# Side-chain swaps in a nanobody against UDP-2,3-diacylglucosamine hydrolase

Target, UDP-2,3-diacylglucosamine hydrolase from Pseudomonadota: MSAPPSWTAIDFISDLHLSSAAPKTFDAFAQHMLRTEAQAVFILGDFFELWVGDDSRAGDFESQCVEVLTDAASRRTVAFMSGNRDFLVGTQMLTTCGVMALTDPTVLDAFGERLLLTHGDALCLTDLPYQQFRQIVRGEAWQQEFLAKPLSERRSLGGRMRNESEARKRLHTESDWVDIDTACAVSWMHEAATPTMIHGHTHRPATEAMAPGYTRWVLSDWDLDTPGQAPRAQVLRWQRGGLSRRAPSSAADAPRDISSVSVVVS

Starting nanobody, numbered sequentially along the chain: QVQLVESGGGLVQAGGSLRLSCAASRSSFKRLIMGWYRQAPGKQRELVADINTYGSTNYADSVKGRFTIARDNAKNTAYLQMNSLKPEDTAVYYCNAIYPEILGFFLWGQGTQVTVSS

All structures were computer-generated, and the binding effects were predicted from them rather than measured.

## Trial 1: G35S/Y54F/Y99N

Binder G35 grazed target R160, Y54 lay against target E164, R168 and L171 and hydrogen-bonded to R168, and Y99 met target Y130 and F133. Computed binding fell sharply. No reliable pose emerged, and no single swap could be blamed.

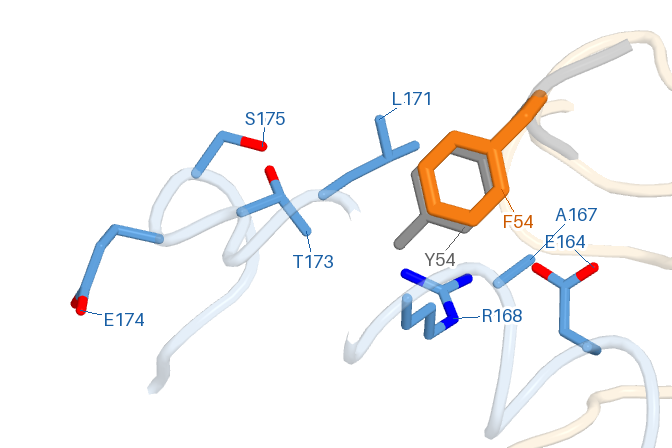
Y54F near target E164, R168 and L171, with the old side chain gray, the new one orange and target residues blue. These views use one predicted model apiece and draw its polar contacts as dashes; a bond that most other predictions lack is treated as absent in the text.

## Trial 2: G104M

G104, in the binder's CDR3, only brushed target V137, W142 and M161. Methionine was predicted to diminish binding. The variant could not be placed confidently, perhaps because the loop needed glycine's small size or flexibility.

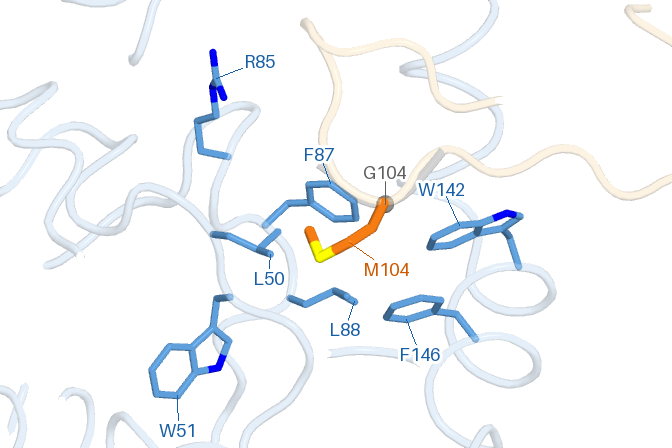
G104M near target F87, W142 and F146.

## Trial 3: T53A

Binder T53, in CDR2, rested on target E164 and hydrogen-bonded to it through both backbone and side chain. The alanine variant was predicted to bind far worse. Its pose was uncertain, but the threonine hydroxyl had probably been an important partner for the carboxylate.

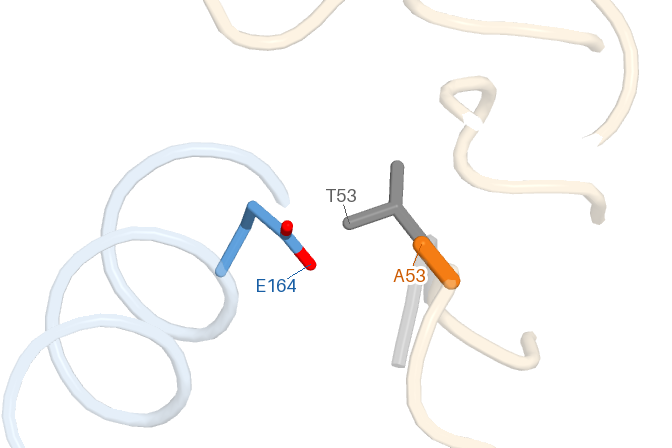
T53A beside target E164.

## Trial 4: M34I

M34, in the binder's CDR1, scarcely reached target R160. Computed binding held about level. Isoleucine made equally little contact, suggesting a minor role at the interface.

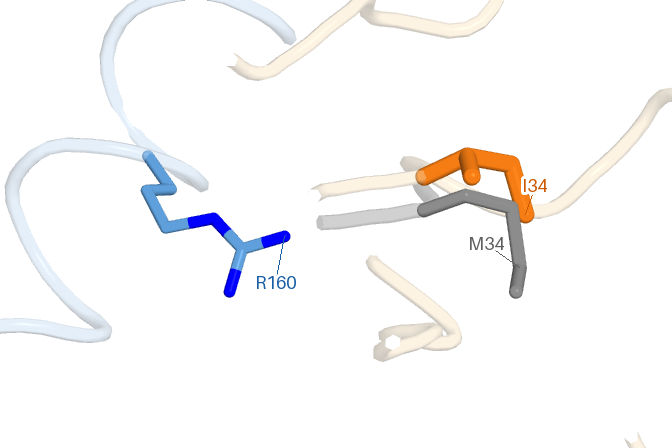
M34I near target R160.

## Trial 5: S28G/N96D/I102L

Binder S28 touched target P129, N96 hydrogen-bonded to target R160, and I102 nestled among target N84, Y130, F133, R134 and V137. The variant was predicted to bind about as well as the parent, still the starting design. G28 lost steady contact, D96 formed a salt bridge with R160, and L102 kept isoleucine's neighbors. The effects may have been small or offsetting.

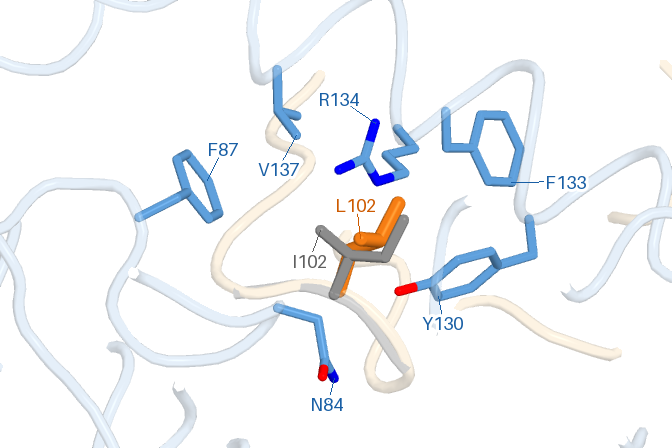
I102L among target Y130, F133, R134 and V137.

## Trial 6: D50N/Y54A/G104R

Binder D50 formed a salt bridge with target R160, Y54 covered target E164, R168 and L171, and G104 skimmed target V137, W142 and M161. By the model, the variant was much less likely to bind, and it had no dependable pose. The removed charge, the missing ring and the bulk at position 104 were all plausible causes.

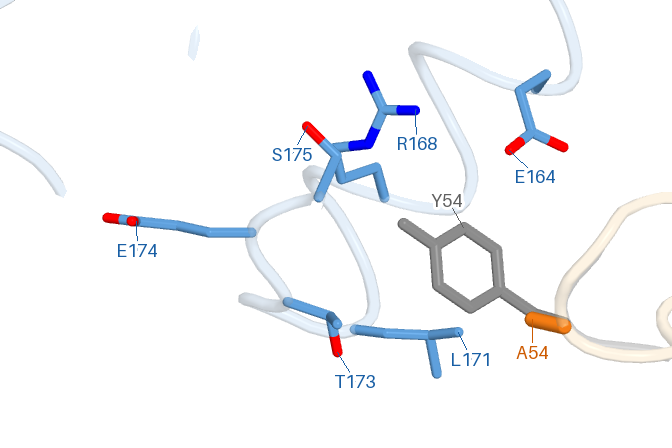
Y54A near target E164, R168 and L171, with the variant overlaid on the parent's pose.

## Trial 7: Y54K/Y99I/I102Y

Binder Y54 adjoined target E164, R168 and L171, while Y99 and I102 shared target Y130 and F133. Computed binding dropped steeply. The pose was unresolved. Lysine might have been repelled by R168, or tyrosine crowded at position 102, but neither swap was tested alone.

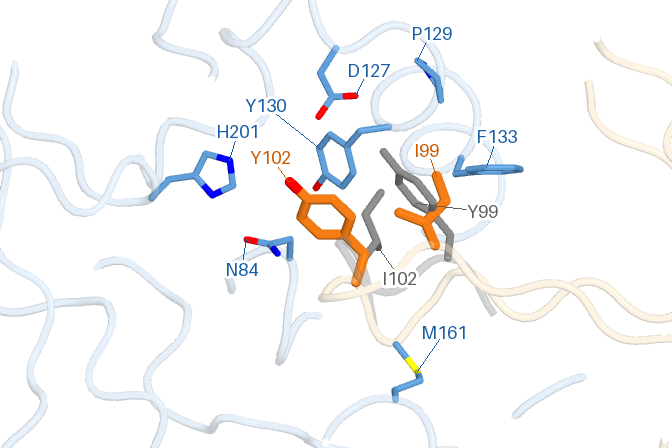
I102Y and Y99I near target N84, Y130 and F133.

## Trial 8: F106E

F106, in the binder's CDR3, sat against target W142, F146 and L157. Glutamate was predicted to boost binding, and this variant became the parent. E106 kept L157 and formed a salt bridge with target K149, which may have outweighed the lost aromatic packing. Elsewhere, binder Y54 lost its hydrogen bond to target R168, and binder I98 left target M161.

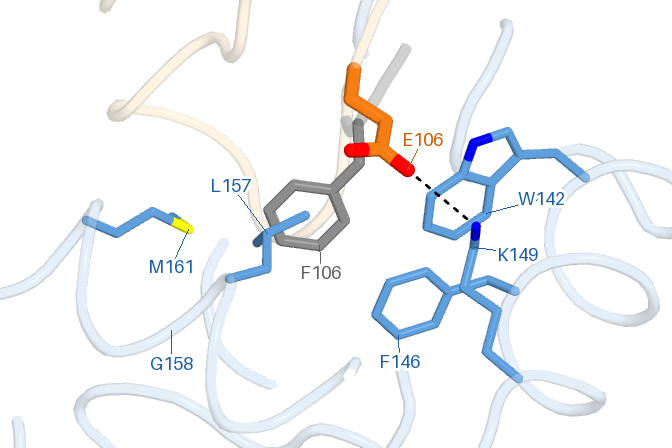
F106E near target W142, F146, K149 and L157.

## Trial 9: Y99I

Binder Y99 leaned on target Y130 and F133. Computed binding was essentially unchanged, so the parent stayed. I99 retained only F133, suggesting that the ring was dispensable and that this swap alone did not explain trial 7.

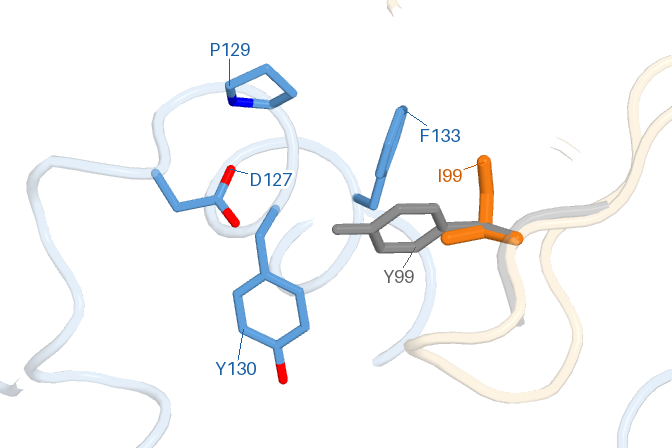
Y99I beside target Y130 and F133.

## Trial 10: I102V

In the parent, binder I102 contacted target F87, Y130, F133, R134 and V137. Valine was predicted to bind about equally well and was not retained. It reached only Y130 and V137, so the site apparently tolerated a smaller aliphatic group.

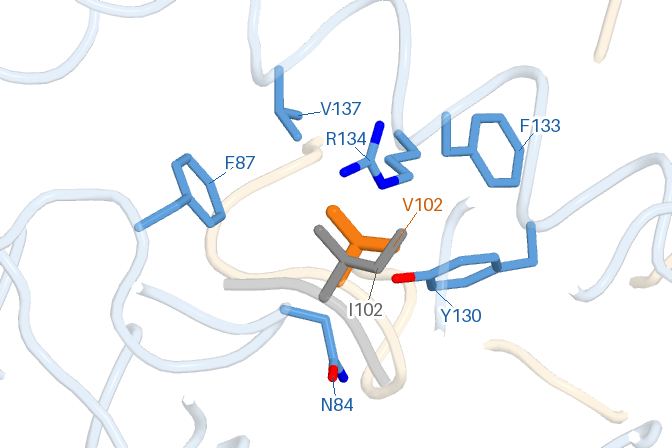
I102V among target Y130, F133 and V137.

## Trial 11: F105R

Binder F105 lay on a nonpolar helical patch formed by target F133, I136 and V137. With arginine, computed binding went down. R105 found no stable partner, probably because its charge suited that patch poorly. The salt bridge between binder R31 and target D127 also disappeared.

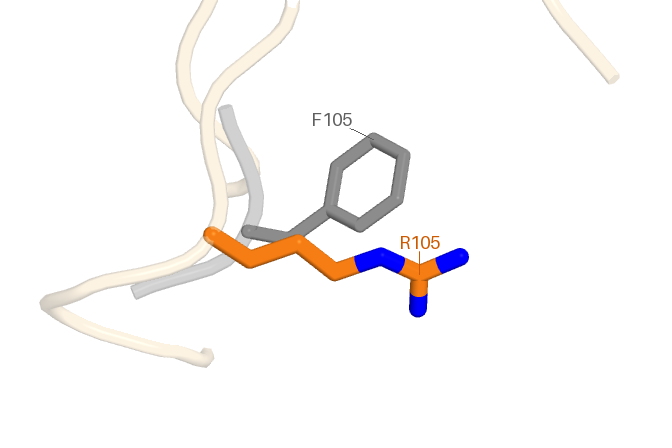
F105R, with the parent overlaid on the variant's pose and no target residue close enough to draw.

## Trial 12: Y54E

The ring of binder Y54 spanned target E164, A167, R168, L171 and T173. Glutamate made the design less likely to bind, by the model. E54 touched only L171. It probably covered too little surface and may have been repelled by E164.

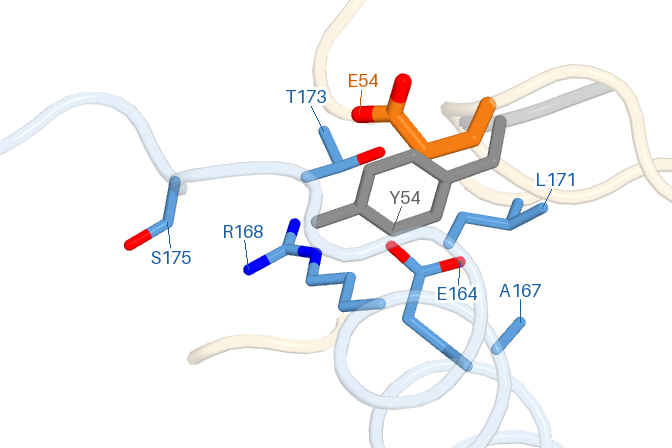
Y54E near target E164, R168 and L171.

## Trial 13: F105Y

Binder F105 again began against target F133, I136 and V137. The tyrosine variant was predicted to bind better and became the parent. Y105 kept the same neighbors, consistent with a patch that suited an aromatic ring. Its hydroxyl showed no hydrogen bond to the target, and the contacts did not clearly explain the gain.

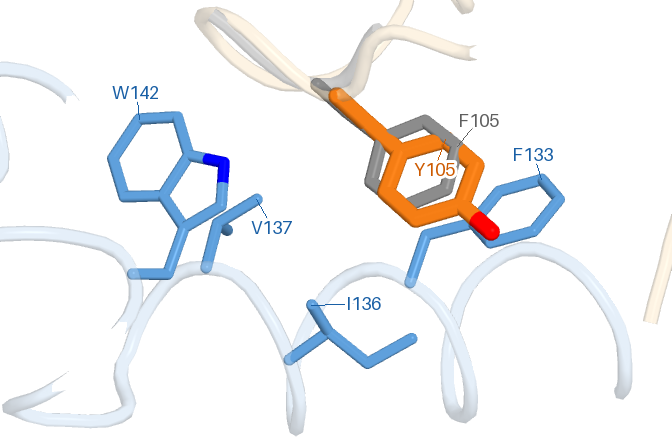
F105Y against target F133, I136 and V137.

## Trial 14: I102L/Y105F/E106P

Binder I102 met target N84, Y130, R134 and V137, Y105 covered target F133, I136 and V137, and E106 paired with target K149 and touched L157. Together the swaps were predicted to diminish binding greatly. L102 now contacted target Y130 and F133, F105 shifted to I136 and W142, and P106 met F146 and L157 without the salt bridge. Binder P100 also lost its backbone hydrogen bond to target R85. Proline may have distorted CDR3, although its effect was not isolated.

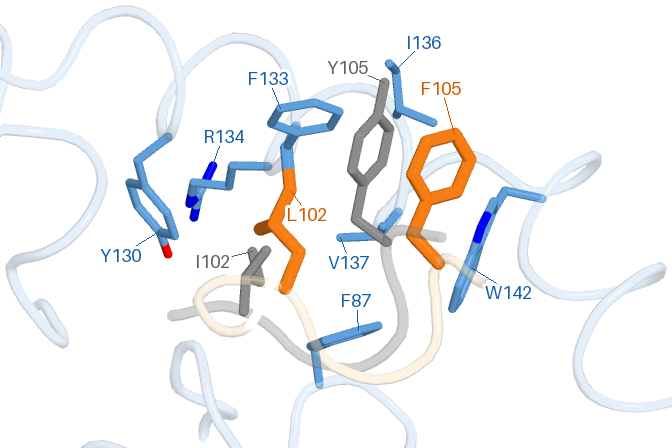
I102L and Y105F near target Y130, F133, I136 and W142.

## Trial 15: L32F/I98L/Y99F

Binder L32 had no lasting target contact, I98 rested on target L157 and R160, and Y99 on target Y130 and F133. Computed binding went up, and all three swaps were carried forward. F32 reached target F133, L98 added target M161, and F99 kept tyrosine's partners. Broader nonpolar packing was a likely reason, though no one swap could be credited. The gain came despite binder E106 losing its salt bridge to target K149.

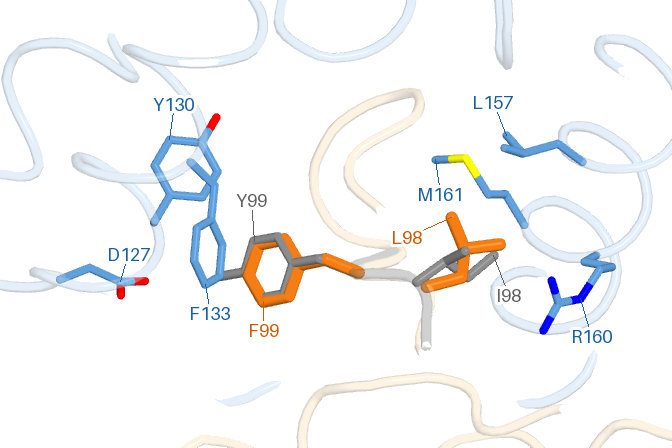
I98L and Y99F near target Y130, F133, L157 and M161.

## Trial 16: P100L

Binder P100 touched target E164, and its backbone hydrogen-bonded to target R85. The leucine variant was predicted to bind worse. L100 preserved both contacts, leaving the decline unexplained, although proline's rigidity may have helped shape CDR3.

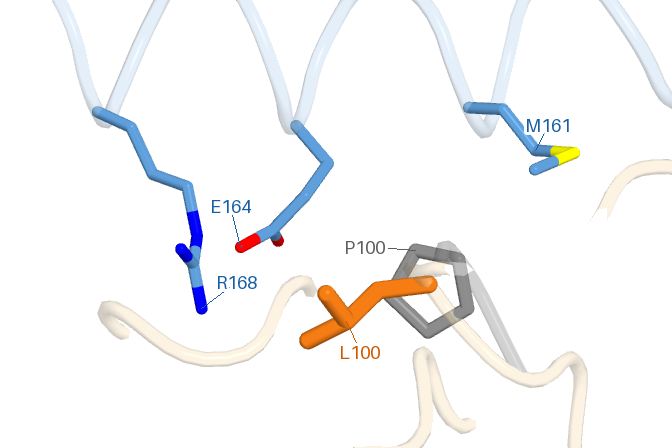
P100L near target M161, E164 and R168.

## Final design and target preferences

The best design, from trial 15, carried L32F/I98L/Y99F/F105Y/F106E. It had a confidently modelled interface and was predicted to bind far better than the start.

Final sequence: QVQLVESGGGLVQAGGSLRLSCAASRSSFKRFIMGWYRQAPGKQRELVADINTYGSTNYADSVKGRFTIARDNAKNTAYLQMNSLKPEDTAVYYCNALFPEILGYELWGQGTQVTVSS

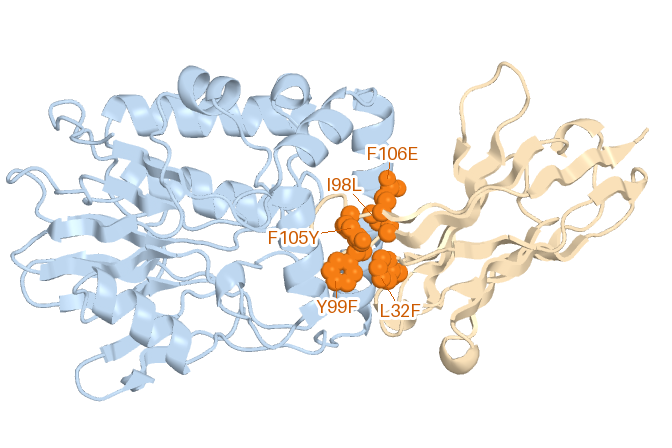
The final complex, with the target pale blue, the binder pale orange and side chains that differ from the start as orange spheres.

The predictions favored nonpolar coverage of the target helix bearing Y130, F133, I136 and V137. The binder supplied rings at positions 32 and 99, tyrosine at 105 and an aliphatic group at 102, with some latitude at 99 and 102. Binder L98 packed against target L157 and M161, and L103 against target V52, F87 and L88.

Polar contacts complemented this packing. Target R160 engaged binder Y37, D50 and N96, and target D127 paired with binder R31. The CDR3 backbone at positions 100, 101 and 103 hydrogen-bonded to target N84 and R85. Near target E164, the predictions favored the hydroxyl of binder T53 and the broad ring of Y54. Glutamate was preferred to phenylalanine at binder position 106, although its salt bridge did not persist.

The predictions argued against removing the hydroxyl at binder position 53, placing glutamate at 54 or arginine at 105, trading P100 for leucine, or putting a long side chain in place of G104.